# Designing a minibinder against ParE

The target is the plasmid stabilization system protein ParE from Bacteroidales: MKIKFLIAAEEHLEDIYNSIAGTNEHAAVRLYNDFLDEIDRLRDFPLMAAVEPVLINEPQIFRGLIVKHNYKVIYYIKGDTVYIAAIWDCRQDPKTNRKKIK

The site spans a strand near its N-terminus and the helices that follow.

The starting binder is a helical, 78-residue miniprotein: SRRSEFARELKRLDDRFYEQIKDPGDRRRLVHLFYKFFLLFIKDDQKNMGRVFRKIVELAEKNGLDTSEFVELFREYQ

The predicted pose of the binder on its target:
């Protein structure tokens, strides 16, 4: 499978990095690497994450890959490509997270 | 796998370069460049990987670091 990031997902990941880097740059680096390592596994295991029930009525079949307990990588599959659509903070209100889908 | 080995070695080199660079500005630039490089690796963007690779080597050499392992790692990946 190919992996493509939507612009919103890259911005979400960068925002998460920046929120941590101000106090602990090494922790921010490791978290960013953990995200990218888990996302890269979708190349071989695109169906590893469950369908996201909050997005069941959307035109795409969205799946939610849990990273580090507090984050969810929202993605869908189209053809030979996994599209990374958003990064959700699971501690935030579900309504706020749903607005992050493009 | 070959991808897993590359990613593991890339992260090891990132950590080692980070520890060796003392200038705060260059250290922050290094962190940003390695993040771009890893993202491009996941996206399979060979052309932009080469561009960022050269920037990392330049920054590391400016700071007196040995880049030979990183150069060999990238050469073997291609």
């Amino acid at each position: 499978m190919k992996i493509k990031f939507l612009i919103a997902a890259e911005e979400h990941l960068e925002d998460i990095y920046n929120s941590i880097a101000g106090t602990n740059e090494h922790a921010a680096v490791r978290l960013y690497n953990d995200f990218l390592d888990e996302i890269d596994r979708l190349r071989d295991f695109p169906l590893m994450a469950a369908v996201e029930p909050v997005l069941i009525n959307e035109p795409q079949i969205f799946r939610g890959l849990i990273v580090k307990h507090n984050y969810k990588v929202i993605y869908y599959i189209k053809g030979d490509t996994v599209y990374i659509a958003a990064i959700w903070d699971c501690r935030q209100d579900p309504k706020t997270n749903r607005k992050k889908i493009k | 796998s070959r991808r897993s080995e590359f990613a593991r070695e890339l992260k090891r080199l990132d950590d080692r370069f980070y520890e060796q660079i003392k200038d705060p500005g260059d250290r922050r630039r290094l962190v940003h460049l390695f993040y771009k490089f890893f993202l491009l690796f996941i996206k399979d963007d060979q052309k932009n990987m080469g561009r960022v690779f050269r920037k990392i080597v330049e920054l590391a050499e400016k700071n007196g670091l040995d880049t030979s392992e990183f150069v060999e790692l990238f050469r073997e990946y291609q």

Every structure and outcome here is a model prediction, not an experimental result. Each mutant is built on, and compared with, the best design so far. All replacements are in the binder, which initially has no reliably modelled position on the target.

## The second helix and its neighbor

What is the expected binding outcome of R28N?

Prediction: probably diminished binding. This replacement removes a positive charge from the binder's second helix. Neither version docks convincingly, so contacts cannot explain the decline. R28 stays.

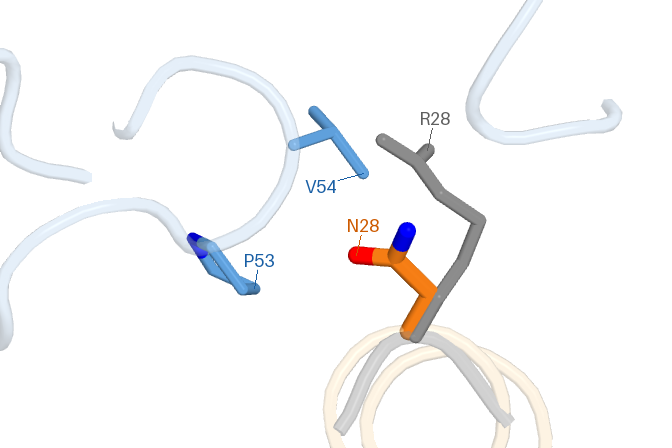
R28N near target P53 and V54, with the old binder laid onto the new pose: old side chain gray, new orange, target residues blue. Here and below, any dashes link polar atoms that lie close in one sampled model; some don't hold up in repeat predictions, and the text doesn't count them.

Is binding better after Y35W, or not?

Prediction: better, yes. The binder now settles into place, with its tryptophan against target E14 and Y32. The broader ring may supply a surface to dock around. W35 is kept.

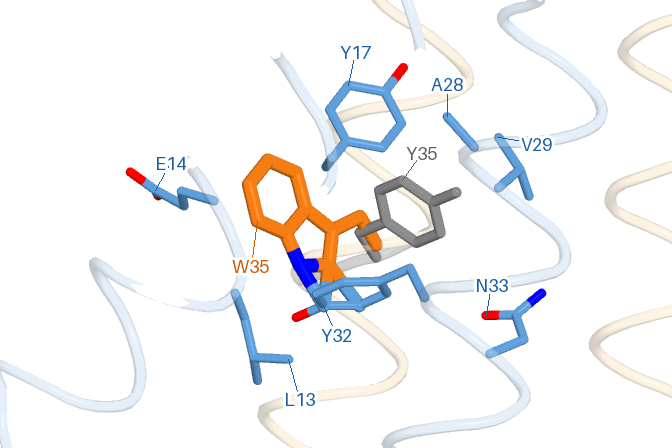
Y35W with target E14, Y17, V29 and Y32.

Is the Y18M mutant likely to gain or lose affinity?

Prediction: likely to gain. In the first helix, tyrosine lies against target E25 and H26, whereas methionine reaches H26 and V29, perhaps because a flexible, nonpolar chain suits the valine. Binder R27 gains a salt bridge to target E25, while binder D14 and V31 gain hydrogen bonds to target Y32, the latter involving backbone. M18 is kept.

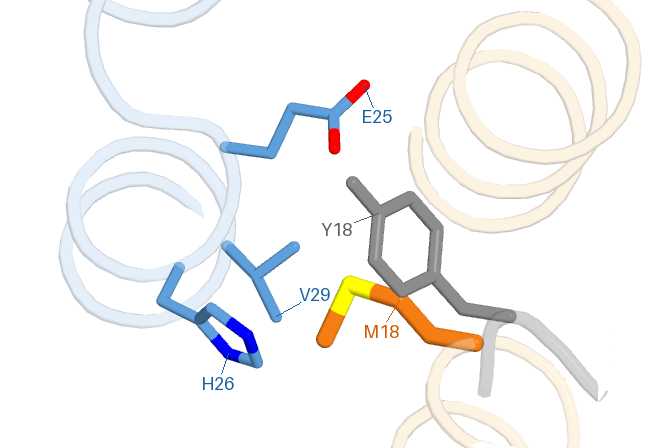
Y18M with target E25, H26 and V29.

## Around target F5, Y32 and L36

What should we expect from L39K?

Prediction: probably much weaker binding. Leucine rests against target F5 and E10. Lysine could in principle pair with that glutamate, but the binder no longer docks reliably, so positive charge alone appears insufficient here. L39 stays.

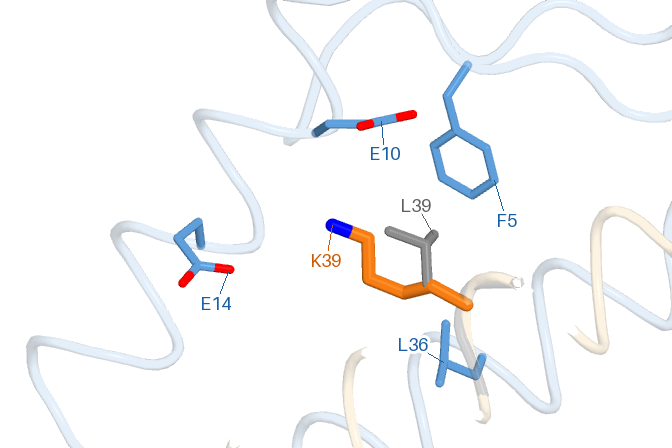
L39K, laid onto the earlier pose, with target F5, E10, E14 and L36.

Does F34Y+I42M improve binding?

Prediction: no, it is far worse. Binder F34 only grazes target Y32, whereas tyrosine presses against it and hydrogen-bonds to target N33. Methionine trades isoleucine's contacts with target I3 and D40 for I39, and binder V31 loses its hydrogen bond. Neither replacement can be blamed alone, and both are dropped.

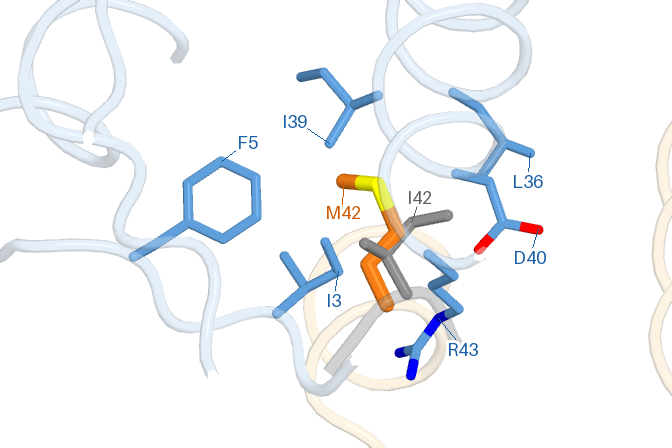
I42M with target I3, F5, L36, I39, D40 and R43.

Would I42T raise or lower affinity?

Prediction: likely to lower it. Isoleucine fits among target I3, F5, L36 and D40. Threonine retains only the F5 contact and a backbone hydrogen bond to target R43, and binder V31 again loses its bond. The smaller, polar side chain probably underfills this largely nonpolar patch. I42 stays.

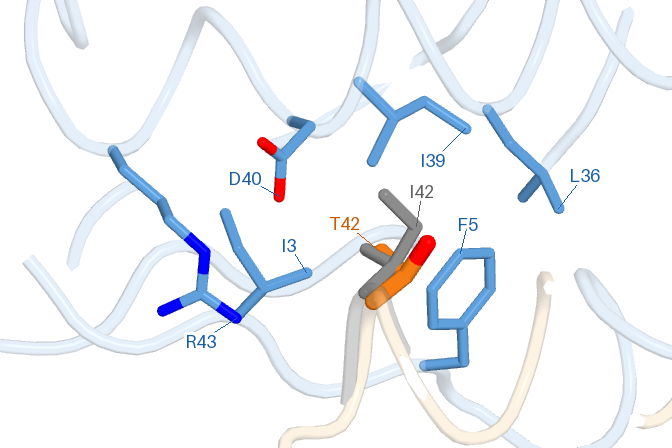
I42T with target I3, F5, L36, D40 and R43.

How is W35F+L39R expected to bind?

Prediction: probably much more strongly. Phenylalanine gives up tryptophan's contacts with target L13 and E14 but nestles among Y17, V29 and Y32. Arginine keeps leucine's neighbors, reaches target L36, forms a salt bridge with E10 and hydrogen-bonds to Y32. This apparently outweighs the loss of binder K43's bridge to target E10 and the earlier bonds to Y32. Both replacements go forward and share the credit.

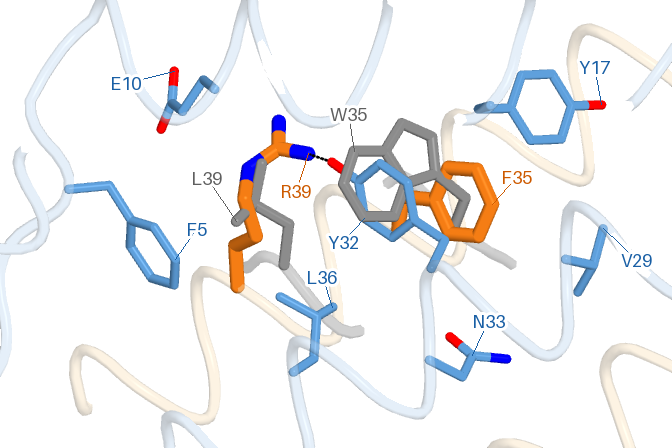
W35F+L39R with target F5, E10, Y17, V29, Y32 and L36.

## Along the target's helical face

Is binding stronger with D14M?

Prediction: stronger, yes. Binder D14 now merely brushes target V29 and N33, while methionine sits against V29. A nonpolar neighbor probably suits the valine better than a charged one, although binder M18 loses touch with target H26. M14 is kept.

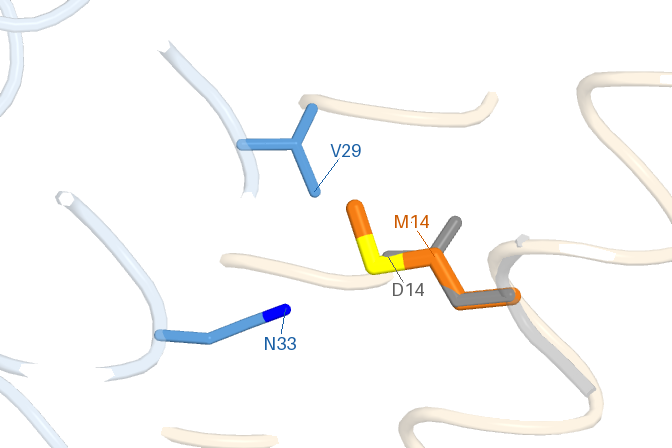
D14M with target V29 and N33.

Does R3S+K36H+F38Q gain or lose affinity?

Prediction: likely to lose a great deal. Serine cannot maintain binder R3's salt bridge to target D40. Binder position 36 has no lasting contact either way, and glutamine puts a polar group against target L36 in place of a ring. The first and last changes are plausible causes, but this mutant cannot separate them. All are dropped.

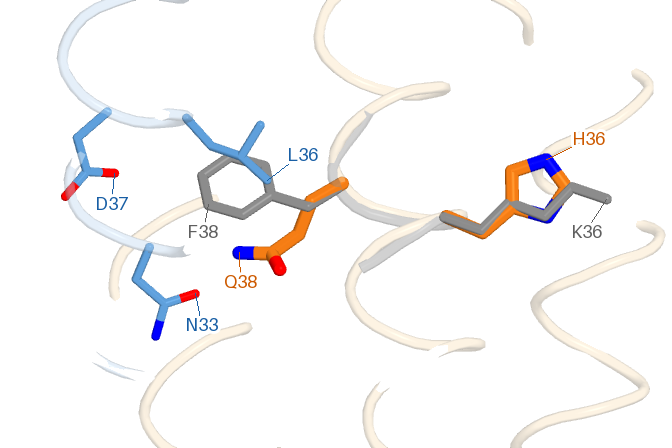
F38Q and K36H with target N33, L36 and D37.

What is the likely effect of R39F?

Prediction: probably greatly diminished binding. Phenylalanine touches target F5 and E10, but loses arginine's contact with L36 and cannot form its salt bridge to E10. Bulk alone seems a poor substitute. R39 stays.

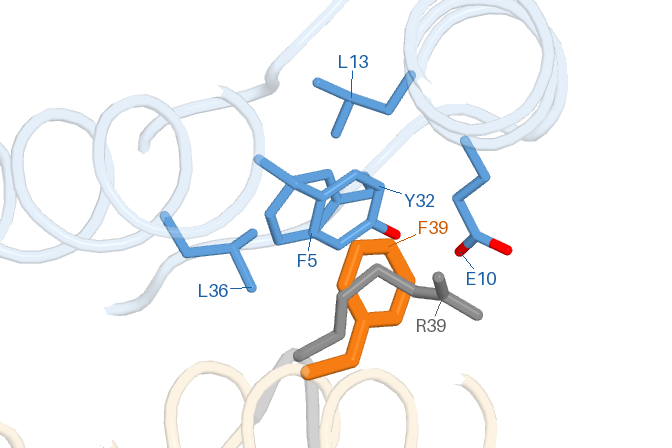
R39F with target F5, E10, Y32 and L36.

Is binding better after R39N?

Prediction: no, far worse. The binder's placement becomes uncertain. Short, neutral asparagine presumably can neither cover target F5 and L36 nor pair with E10 as arginine does. R39 stays.

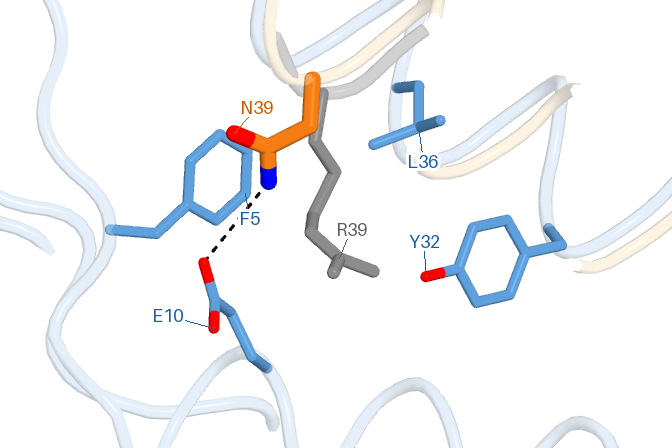
R39N with target F5, E10, Y32 and L36.

Is V31K likely to strengthen or weaken binding?

Prediction: likely to weaken it sharply. Valine lies against target Y17 and V29. With lysine the binder shifts, and the new side chain meets target I7 and forms a salt bridge with E11. Binder M18 loses its contacts and I42 its backbone bond, suggesting that the original spot accommodates a long, charged chain poorly. V31 stays.

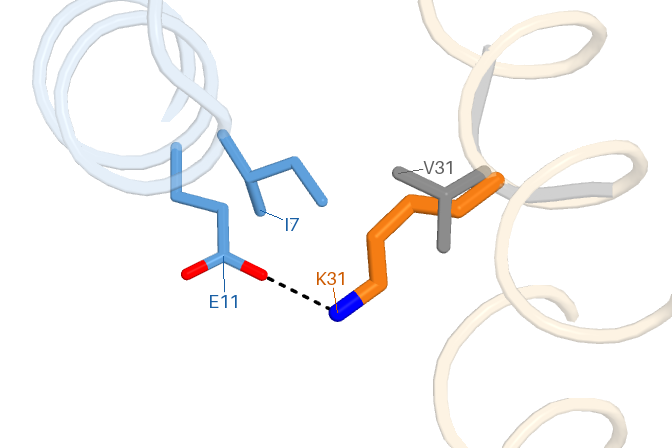
V31K with target I7 and E11, the old binder laid onto the new pose.

What outcome is expected for R3K?

Prediction: probably much weaker binding. Arginine bridges to target D40 and leans against target R43 despite their like charges. Lysine loses both interactions but remains near that positive charge. Arginine's flat, branched tip probably matters as well as its charge. R3 stays.

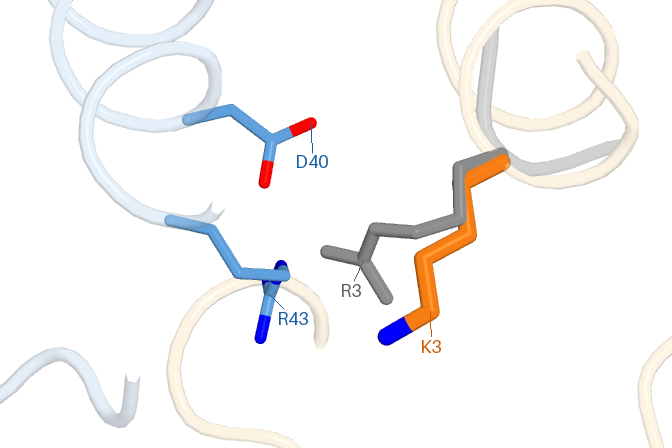
R3K with target D40 and R43.

Does binding improve with F17M+F38L?

Prediction: no, it is much worse. Binder position 17 makes no persistent target contact in either form, and leucine touches target L36 just as F38 does. The contacts do not explain the loss, and both phenylalanines stay.

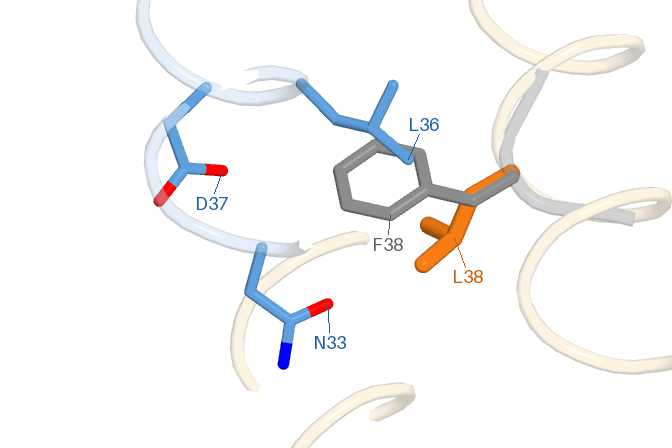
F38L with target N33, L36 and D37.

## The target's strand and adjoining helices

Is E19D+K43E+N63Y likely to gain or lose affinity?

Prediction: likely to gain. Binder K43 touches only target F5. Glutamate also reaches K4 and hydrogen-bonds to the F5 backbone, which may offset its proximity to negatively charged target E10. Binder D19 just skims target H26, and position 63, in the third helix, makes no stable target contact. All three are kept, though their contributions cannot be separated.

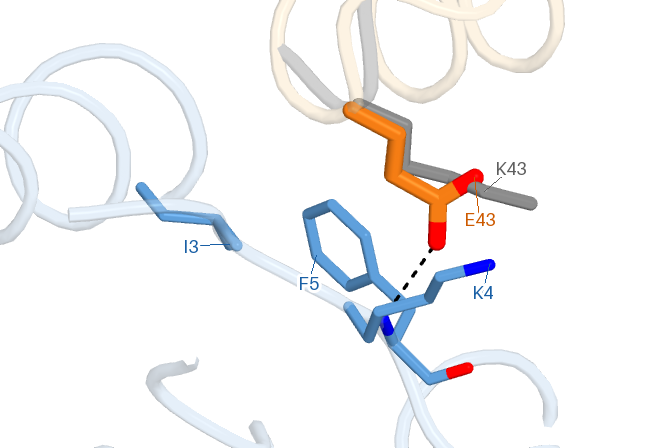
K43E with target I3, K4 and F5.

What is the expected outcome of K11R+F35S+R39E?

Prediction: probably far weaker binding. The binder docks differently. Position 11 leaves target N33 and D37 for F5, L36 and E10, while serine abandons phenylalanine's site for target N33. Glutamate loses arginine's salt bridges to target E10 and E14 and ends up by V29. Charge reversal and ring removal may both contribute. All three are dropped.

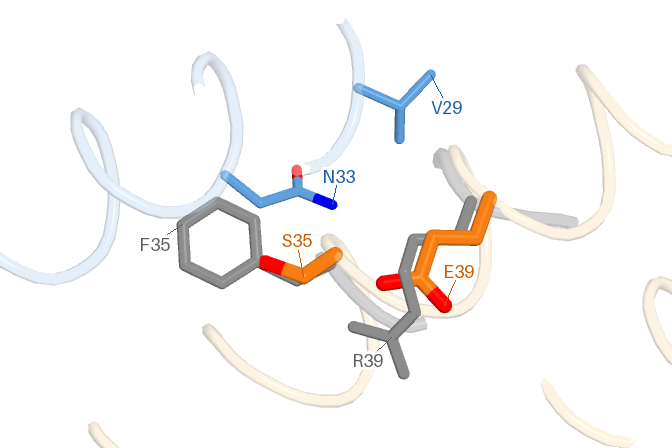
R39E and F35S with target V29 and N33, the old binder laid onto the new pose.

Is binding better after A7V+D19H+R39P?

Prediction: no, far worse. Binder positions 7 and 19 still only graze target D37 and H26, respectively. Proline retains just the target F5 contact, losing arginine's salt bridges, and may also distort the helix. It is the likeliest cause, though untested alone. None is kept.

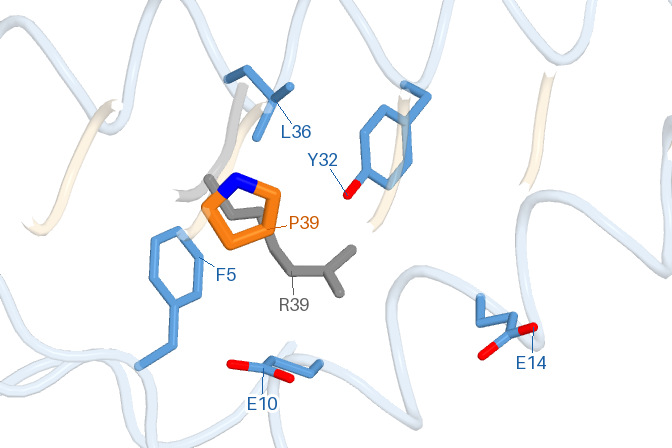
R39P with target F5, E10, E14, Y32 and L36.

## What the predictions favor

The best design overall carries D14M+Y18M+E19D+Y35F+L39R+K43E+N63Y. It docks confidently and is predicted to bind far better than the start: SRRSEFARELKRLMDRFMDQIKDPGDRRRLVHLFFKFFRLFIEDDQKNMGRVFRKIVELAEKYGLDTSEFVELFREYQ

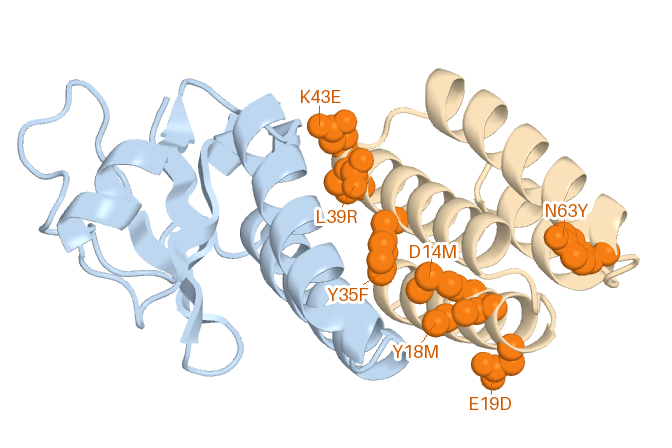
The final complex, with the target pale blue, the binder pale orange and side chains that differ from the start as orange spheres.

The predictions favor nonpolar side chains along the target's helical face: binder M14 and M18 near target V29, compact V31 against Y17, and aromatic F35 among Y17, V29 and Y32. Binder F38 covers target L36, while branched I42 fills the patch at I3, F5 and L36.

They also favor well-placed charges. Binder R39 combines nonpolar contact with salt bridges to target E10 and E14. Binder R3, K11 and R27 pair with target D40, D37 and E25, respectively, and binder E43 meets the strand at K4 and F5.

In the binder, they argue against lysine at 3, 31 or 39, phenylalanine or asparagine at 39, and threonine at 42. Glutamate or proline at 39 also looks unfavorable, though each was tried only in combination. On this target, matching a charge appears to help only when the side chain's shape also fits.